Designing a minibinder against RnfG

How can a small helical protein cover a surface that mixes greasy side chains, polar backbone and positive charge? Burying hydrocarbon is generally favorable, but a polar group stripped of water needs a new partner. This is the problem posed by our site on the electron transport complex protein RnfG from Bacteroidales. All the structures and binding changes here come from computer predictions, and none is measured.

Target sequence: MPEKKEITICLGSSCFARGNKKTLQVIQKFIQDHNLEQHVFFHGGHCFGHCEKAPILRINKRIYEQVDSLNVIDILSDEFEGYY

Starting binder, 88 residues: SSSLEQFFLNTFGDNPEEFYEFAMDVMKEYAKDAGDEAEKLVEEIGDKMKKKLEDNHRETIKLFVDFLNEVDDDNVEEALEAFLKKLN

Predicted starting complex, target first:
């Protein structure tokens, strides 16, 4: 049975309004398009990182920095290899 | 849309006060350069949303998600007006 994943995106309000909304939508669409809902808990978290490393995406214990709506697709594809 | 709704319920479903502060900060960011009318709308929305969160936390989150799905840089005042109307 594949590992269940917790996906956390940092919710800085200024970053969210102008940028992270798109990245969030891409992540949610990826989960939906590949029927991954039962394998994922996707939620926001407090920003722990420094602005120079933001946006931060955490998948279980793995941390990804400077994540955007384009590079997140590759991250998700790698993380969910074999799930679909 | 329903896709963002679950994310926000997962994030804020048990914490309406944290949701309120996040939602207010987001709306203020959109209103920042949109003029005095947008800023006044954010204040009105804040008052109404605080009351609605007391009674209907999950529905209030859903209404905010509708606003997020509608708003863009060129329709901020219109999107805020639509959100305020749904809160009444």
């Amino acid at each position: 049975m594949p590992e269940k994943k917790e996906i956390t995106i940092c919710l800085g309000s200024s970053c969210f309004a102008r940028g992270n909304k798109k990245t969030l939508q891409v992540i949610q669409k990826f989960i939906q398009d590949h029927n991954l809902e039962q394998h994922v808990f996707f939620h926001g978290g407090h920003c722990f990182g420094h602005c120079e490393k933001a946006p931060i995406l955490r998948i279980n214990k793995r941390i990804y920095e400077q994540v955007d709506s384009l590079n997140v697709i590759d991250i998700l594809s790698d993380e969910f290899e074999g799930y679909y | 849309s329903s896709s963002l709704e679950q994310f926000f319920l997962n994030t804020f479903g048990d914490n309406p006060e944290e949701f309120y502060e996040f939602a207010m900060d987001v709306m203020k960011e959109y209103a920042k350069d949109a003029g005095d009318e947008a800023e006044k709308l954010v204040e009105e929305i804040g008052d109404k949303m605080k009351k609605k969160l007391e009674d209907n936390h999950r529905e209030t989150i859903k209404l905010f998600v509708d606003f997020l799905n509608e708003v863009d840089d060129d329709n901020v005042e219109e999107a805020l007006e639509a959100f305020l109307k749904k809160l009444n």

The target offers Ile9 and Phe41 through Gly44 on strands, Leu11 and His46 in loops, and helical residues from Ser13 to Gln28. The binder meets them mainly with helices 1 and 2 and the end of helix 4. Each step changes the binder and compares it with the reference, the best design so far.

Step 1. Q: Is the E18L, D25T variant predicted to bind less well than the reference? A: No, about as well. Both positions lie in binder helix 2. Leu18 cannot make the hydrogen bond that Glu18 gives target His46, while Thr25 rests against target Ser13, which Asp25 only grazes. The effects may cancel, or both may be small. Neither change is kept.

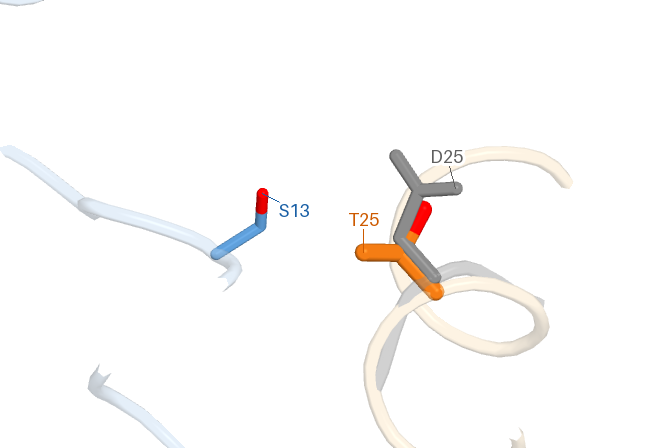
D25T beside target Ser13, with the old side chain in gray, the new one in orange and target residues in blue. These views use one predicted model apiece and draw its polar contacts as dashes; the discussion ignores those that don't recur across predictions.

Step 2. Q: How does predicted binding shift, if at all, with S3G and F22W? A: It shifts upward. In binder helix 2, Phe22 lies against target Leu11, Ser13 and Phe16. Trp22 gives up Ser13, keeps the two hydrophobic partners and hydrogen-bonds to the backbone of Leu11, something an indole NH can do and a phenyl ring cannot. Binder Asn69 also gains a hydrogen bond to target Gln25. In helix 1, Gly3 skims target Gln28 and Gln32 just as Ser3 does. Tryptophan is the likelier cause, though it is not tested alone. This pair becomes the reference.

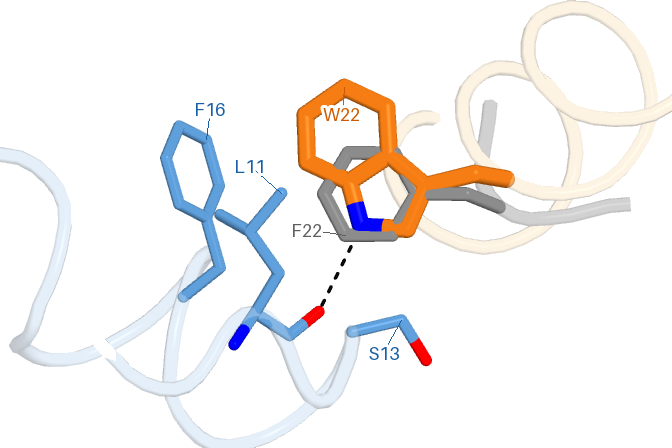
F22W with target Leu11, Ser13 and Phe16.

Step 3. Q: What is the predicted binding consequence of F7W with T11K? A: Essentially unaltered binding. Phe7, in binder helix 1, sits among target Ile9, Leu11, Leu24, Phe42, His43 and Gly44. Trp7 retains them all and adds a hydrogen bond to the Phe42 backbone. A turn along, Lys11 reaches target Leu11 but loses the threonine's backbone hydrogen bond to target Gly44. Binder Asn10 lets go of the target strand, while binder Phe8 gains target Leu24. Gains and losses plausibly balance, and the reference stands.

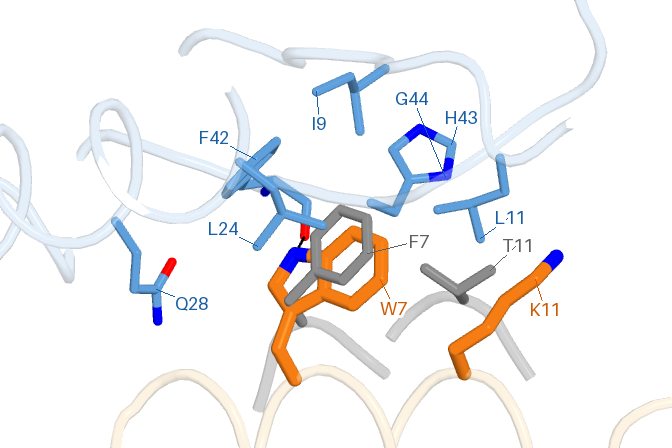
F7W and T11K with target Ile9, Leu11, Leu24, Phe42, His43 and Gly44.

Step 4. Q: Is the F7I, W22I variant expected to bind more tightly or more loosely? A: Far more loosely. No reliable bound arrangement emerges, so there are no new contacts to inspect. Both binder rings around target Leu11 give way to shorter, branched side chains, which probably cannot fill the same space. The loss cannot be divided between them, and both are dropped.

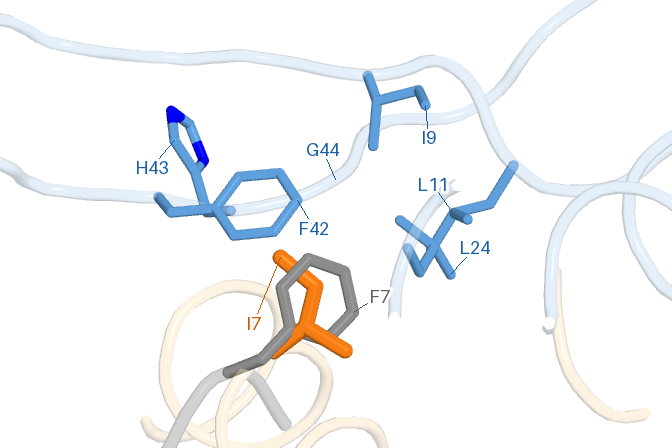
F7I with target Ile9, Leu11, Leu24, Phe42, His43 and Gly44.

Step 5. Q: Does N69R weaken predicted binding? A: No, it stays about level. Asn69, in binder helix 4, hydrogen-bonds to target Gln25, whereas Arg69 finds no lasting partner. The bond seems dispensable, perhaps because water serves an exposed amide nearly as well. The reference keeps Asn69.

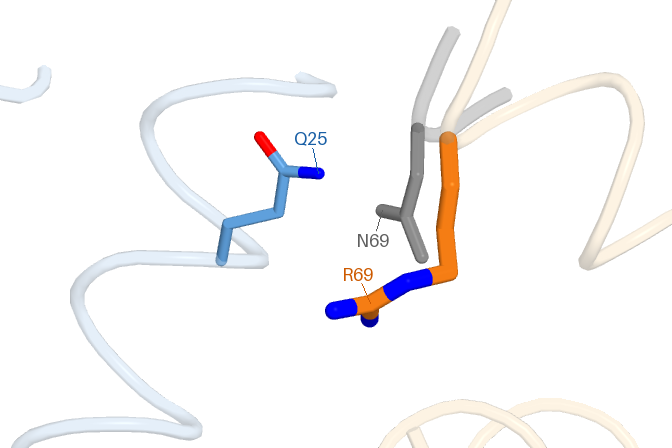
N69R near target Gln25.

Step 6. Q: Which way, if either, do L4E and D25E move computed binding? A: Upward. Leu4, in binder helix 1, leans on target Leu24 and Gln25, but Glu4 only brushes them and Gln28. Glu25, like Asp25, hardly reaches target Ser13, and binder Phe8 loosens from target Phe16. These contacts do not explain the gain. Added negative charge may suit a site bearing Arg18 and Lys21, and glutamate favors helices more than aspartate does, but both ideas are conjecture. Both changes enter the reference.

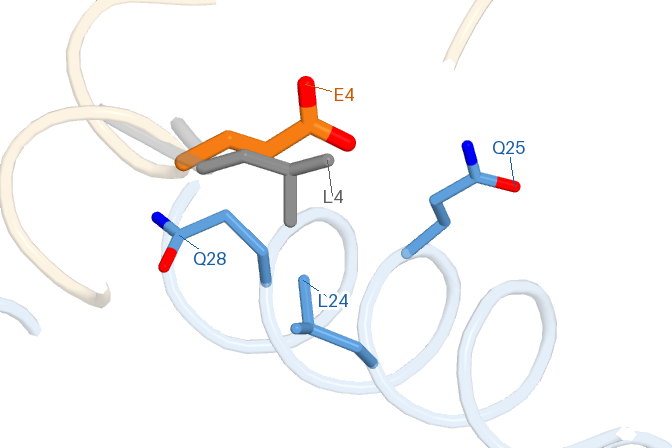
L4E with target Leu24, Gln25 and Gln28.

Step 7. Q: Summarise the modelled effect of E18S with E29S. A: Reduced binding. In the current reference, Glu29 of binder helix 2 lies along target Ser13 and Ser14 and forms a salt bridge with Arg18. The short, neutral Ser29 merely skims target Ser13 and Ala17. Binder position 18 has no lasting contact before or after, so the loss of reach and charge at 29 is the likelier cause. The pair is set aside.

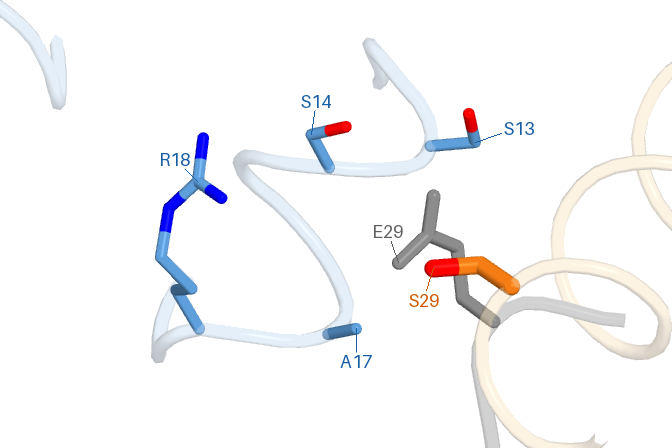
E29S with target Ser13, Ser14, Ala17 and Arg18.

Step 8. Q: Is predicted binding tighter or looser with E29M and D33A? A: Looser. Binder Met29 still meets target Ser14 but loses Ser13 and the salt bridge. One turn along helix 2, Ala33 gives up the faint contact of Asp33 with target Arg18. Removing both acids near this arginine plausibly costs electrostatic attraction, and neither change is kept.

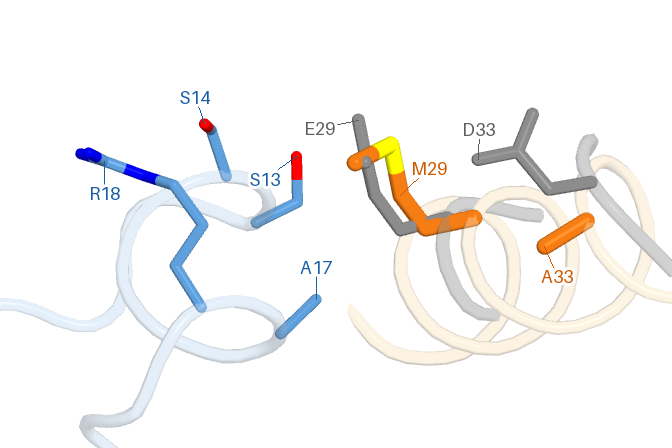
E29M and D33A with target Ser13, Ser14, Ala17 and Arg18.

Step 9. Q: Is the N10Q, W22F variant predicted to bind less well? A: Yes, far less well. In binder helix 1, the longer Gln10 retains the asparagine's contact with target Phe41 and its hydrogen bond to the Phe42 backbone, but loses His43. Phe22 still meets target Leu11 and Phe16, without the indole's hydrogen bond. Binder Val26 also leaves target Ser13, and new contacts from binder Phe8 and Tyr30 evidently do not compensate. This agrees with step 2 in favoring Trp22, although Gln10 may share the cost. The reference stands.

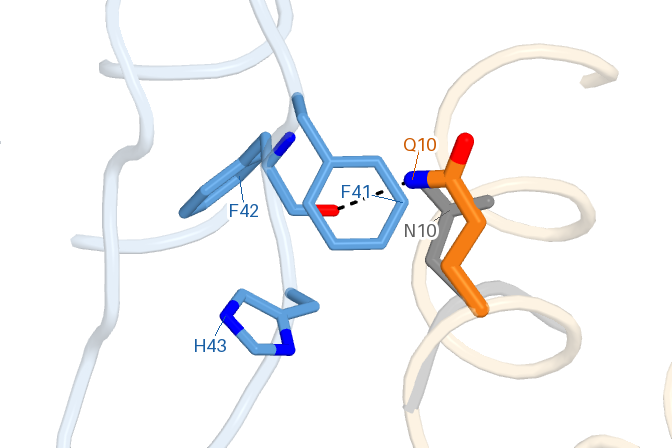
N10Q with target Phe41, Phe42 and His43.

Step 10. Q: How does predicted binding respond to E4D and F12E? A: It falls steeply, and no dependable complex is modelled. In binder helix 1, Glu4 has only glancing contacts, whereas Phe12 rests on target Leu11. A carboxylate is costly to bury against leucine, so Glu12 is the stronger suspect, though Asp4 could also weaken the helix. Both are discarded.

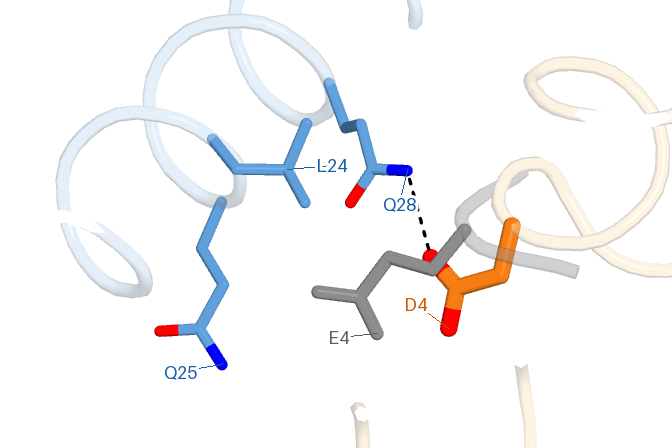
E4D with target Leu24, Gln25 and Gln28.

Step 11. Q: What do S1E and F12V together mean for computed binding? A: Greatly reduced binding. The binder's first residue stays clear of the target either way. Val12 is hydrophobic but no longer reaches target Leu11, and a regained hydrogen bond from binder Glu18 to target His46 does not rescue the design. Together with step 10, this suggests that position 12 needs size as well as greasiness. The reference is unchanged.

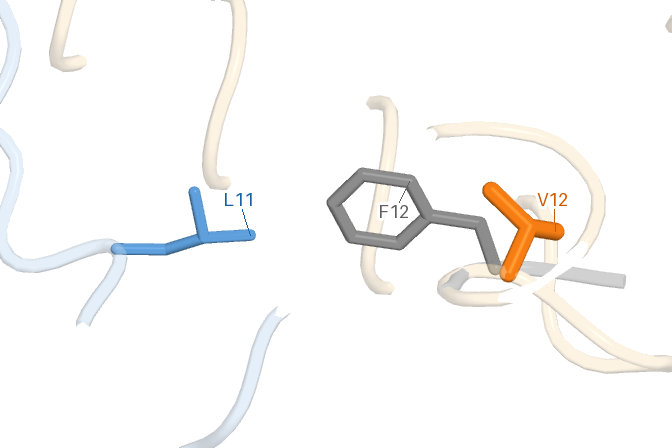
F12V near target Leu11.

Step 12. Q: Should the G3S, E29D variant bind more tightly or more loosely, by prediction? A: More loosely. Binder Ser3 makes a backbone hydrogen bond to target Gln28, which Gly3 only grazes. Asp29 preserves the salt bridge to target Arg18 but trades Ser13 and Ser14 for Ala17. Charge alone may therefore be insufficient: every replacement tried for Glu29 loses close contact with Ser13, though each comes with a second change. The pair is not kept.

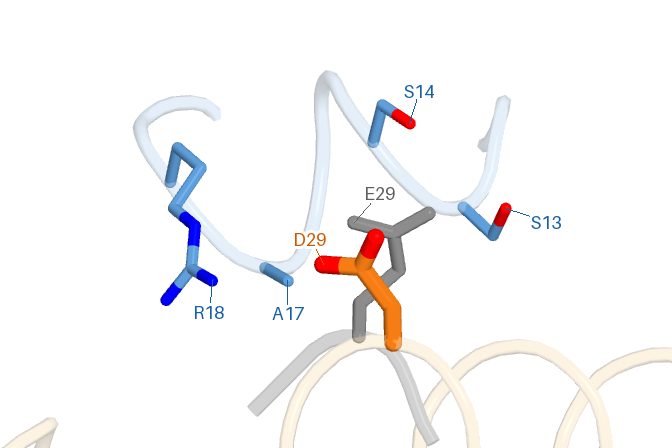
E29D with target Ser13, Ser14, Ala17 and Arg18.

Step 13. Q: Do G3T and F7V lower predicted binding? A: Yes, they do. Binder Thr3 gains packing and a backbone hydrogen bond with target Gln28. Val7 keeps only target Phe42 and His43, abandoning Ile9, Leu11, Leu24 and Gly44. Binder Phe8 picks up target Leu11, Phe16 and Leu24, apparently without making up the difference. As in step 4, a branched aliphatic residue seems a poor substitute for the ring, and the reference stands.

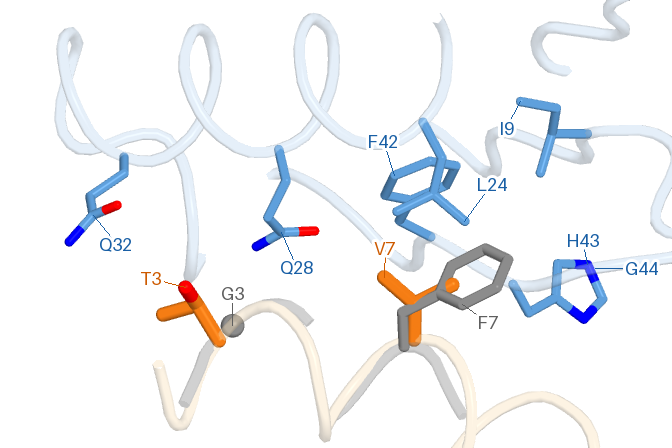
F7V and G3T with target Ile9, Leu24, Gln28, Phe42, His43 and Gly44.

Step 14. Q: How does modelled binding shift, if at all, with Y30K? A: It shifts downward. Tyr30, in binder helix 2, covers target Ala17 and hydrogen-bonds to Lys21. Lys30 offers only a hydrogen bond to the Ala17 backbone, and the backbone of binder Val71 loses its bond to target Lys21. Despite new contacts from binder Glu4 and Phe8, exchanging a ring for positive charge near the target's lysine appears costly. Tyr30 stays.

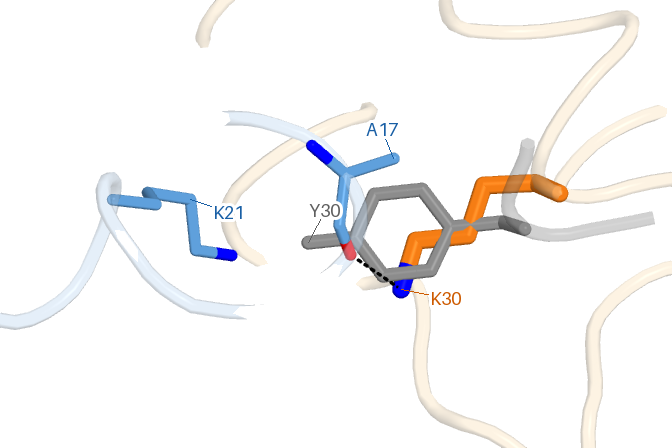
Y30K with target Ala17 and Lys21.

Step 15. Q: Summarise the predicted consequence of D33Y with L68R. A: Reduced binding. Binder Tyr33, like Asp33, scarcely meets target Arg18. In helix 4, Arg68 preserves the leucine's contacts with target Phe16 and Lys21, including the backbone hydrogen bond. Binder Tyr30 switches its hydrogen bond from target Lys21 to the Ala17 backbone. Both changes make the binder more positive beside basic target residues, which may matter more than these small rearrangements. Neither is kept.

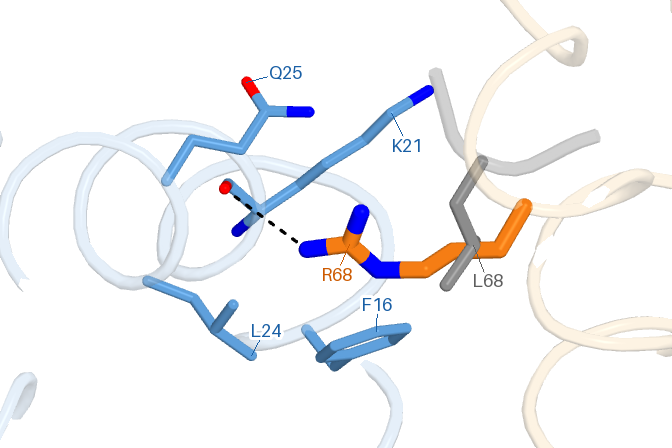
L68R with target Phe16, Lys21, Leu24 and Gln25.

Step 16. Q: Does F8G tighten or loosen predicted binding? A: It loosens it greatly. In the reference, binder Phe8 only brushes target Phe16 and Leu24, and Gly8 reaches neither. The damage spreads: binder Phe7 loses target Leu11, and binder Tyr30 loses its bond to target Lys21. The ring probably braces its neighbors, and glycine may also destabilize helix 1. Light contact does not make a residue expendable, and Phe8 stays.

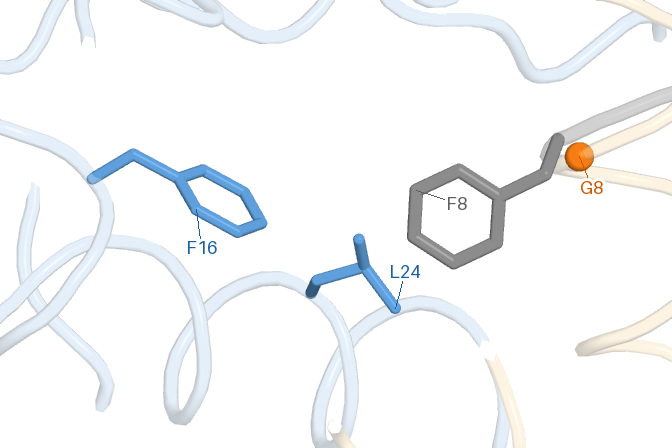
F8G with target Phe16 and Leu24.

Step 17. Q: Is the T11L variant expected to bind less well? A: No, about as well. The binder's new leucine keeps contact with target Leu11 but loses the threonine's packing and hydrogen bond at target Gly44. Binder Phe7 also leaves Gly44, and binder Asn10 releases target Phe41 and Phe42. New contacts from binder Gly3, Glu4 and Phe8 to target Gln28, Gln25 and Phe16 may compensate. As in step 3, the strand hydrogen bonds look exchangeable. The reference retains Thr11.

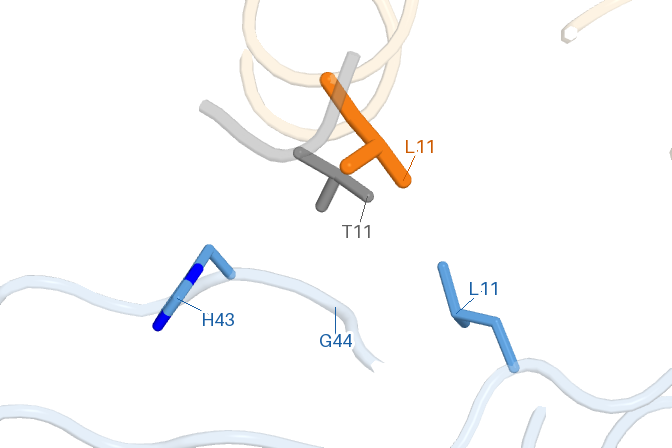
T11L with target Leu11, His43 and Gly44.

Step 18. Q: Where does predicted binding move with L68R alone? A: Downward, so this change can cost binding without D33Y. Binder Arg68 again keeps its contacts with target Phe16 and Lys21. Binder Glu4 gains target Leu24 and Gln25, while binder Val26 loses target Ser13. The contacts explain little, but a positive charge beside an aromatic ring and a lysine plausibly fits less well than leucine's hydrocarbon. Leu68 stays.

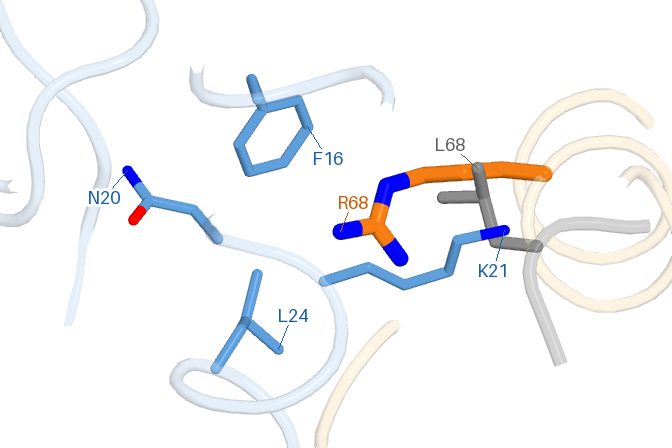
L68R with target Phe16, Asn20, Lys21 and Leu24.

Step 19. Q: What is the computed binding consequence of L9R? A: Enhanced binding. Position 9 lies in binder helix 1, and neither leucine nor arginine there makes lasting contact with the target, so direct contacts give no explanation. Arginine might suit an exposed position better or steady the acidic binder's fold. The change is carried forward.

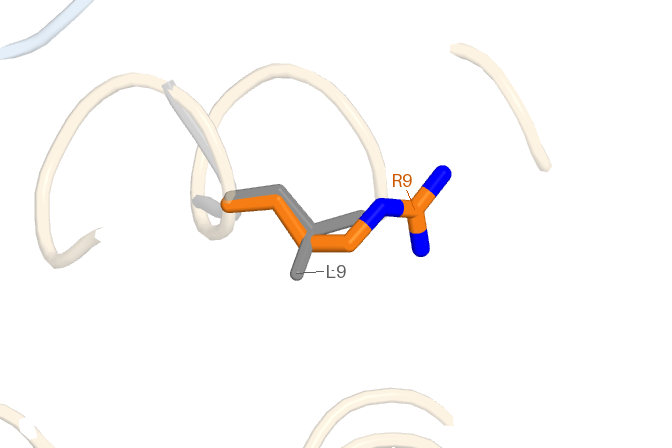
L9R, with no target residue close enough to be drawn.

The best design overall is that of step 19, carrying S3G, L4E, L9R, F22W and D25E. It is predicted to bind far better than the start, with a confidently modelled interface in which binder Asp33 now supplies the salt bridge to target Arg18.

Final sequence: SSGEEQFFRNTFGDNPEEFYEWAMEVMKEYAKDAGDEAEKLVEEIGDKMKKKLEDNHRETIKLFVDFLNEVDDDNVEEALEAFLKKLN

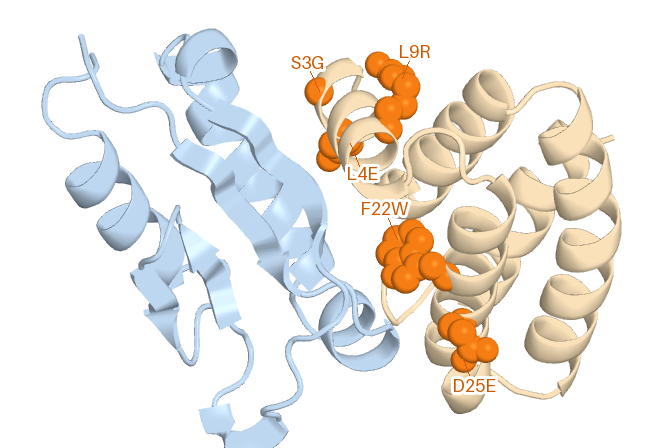
The final complex, with the target in pale blue, the binder in pale orange and side chains that differ from the start as orange spheres.

What does this target want from a binder? The predictions favor an aromatic cluster around target Leu11, Phe16 and Leu24: a large ring at binder position 7, phenylalanines at 8 and 12, and tryptophan at 22, where it can also hydrogen-bond to the target backbone. Around the target's basic residues they favor Glu29 and Asp33 near Arg18, with Tyr30 and Leu68 against Lys21. The evidence is most direct for Phe8, Tyr30 and Leu68, since the others are changed only in pairs.

Binder positions 11 and 69 are more forgiving, and the best design has glutamate at 4 and 25 and arginine at the noncontacting position 9. The predictions argue against shrinking the aromatic side chains, putting an acid beside target Leu11, shortening or neutralizing binder Glu29, and placing positive charge at binder positions 30 or 68.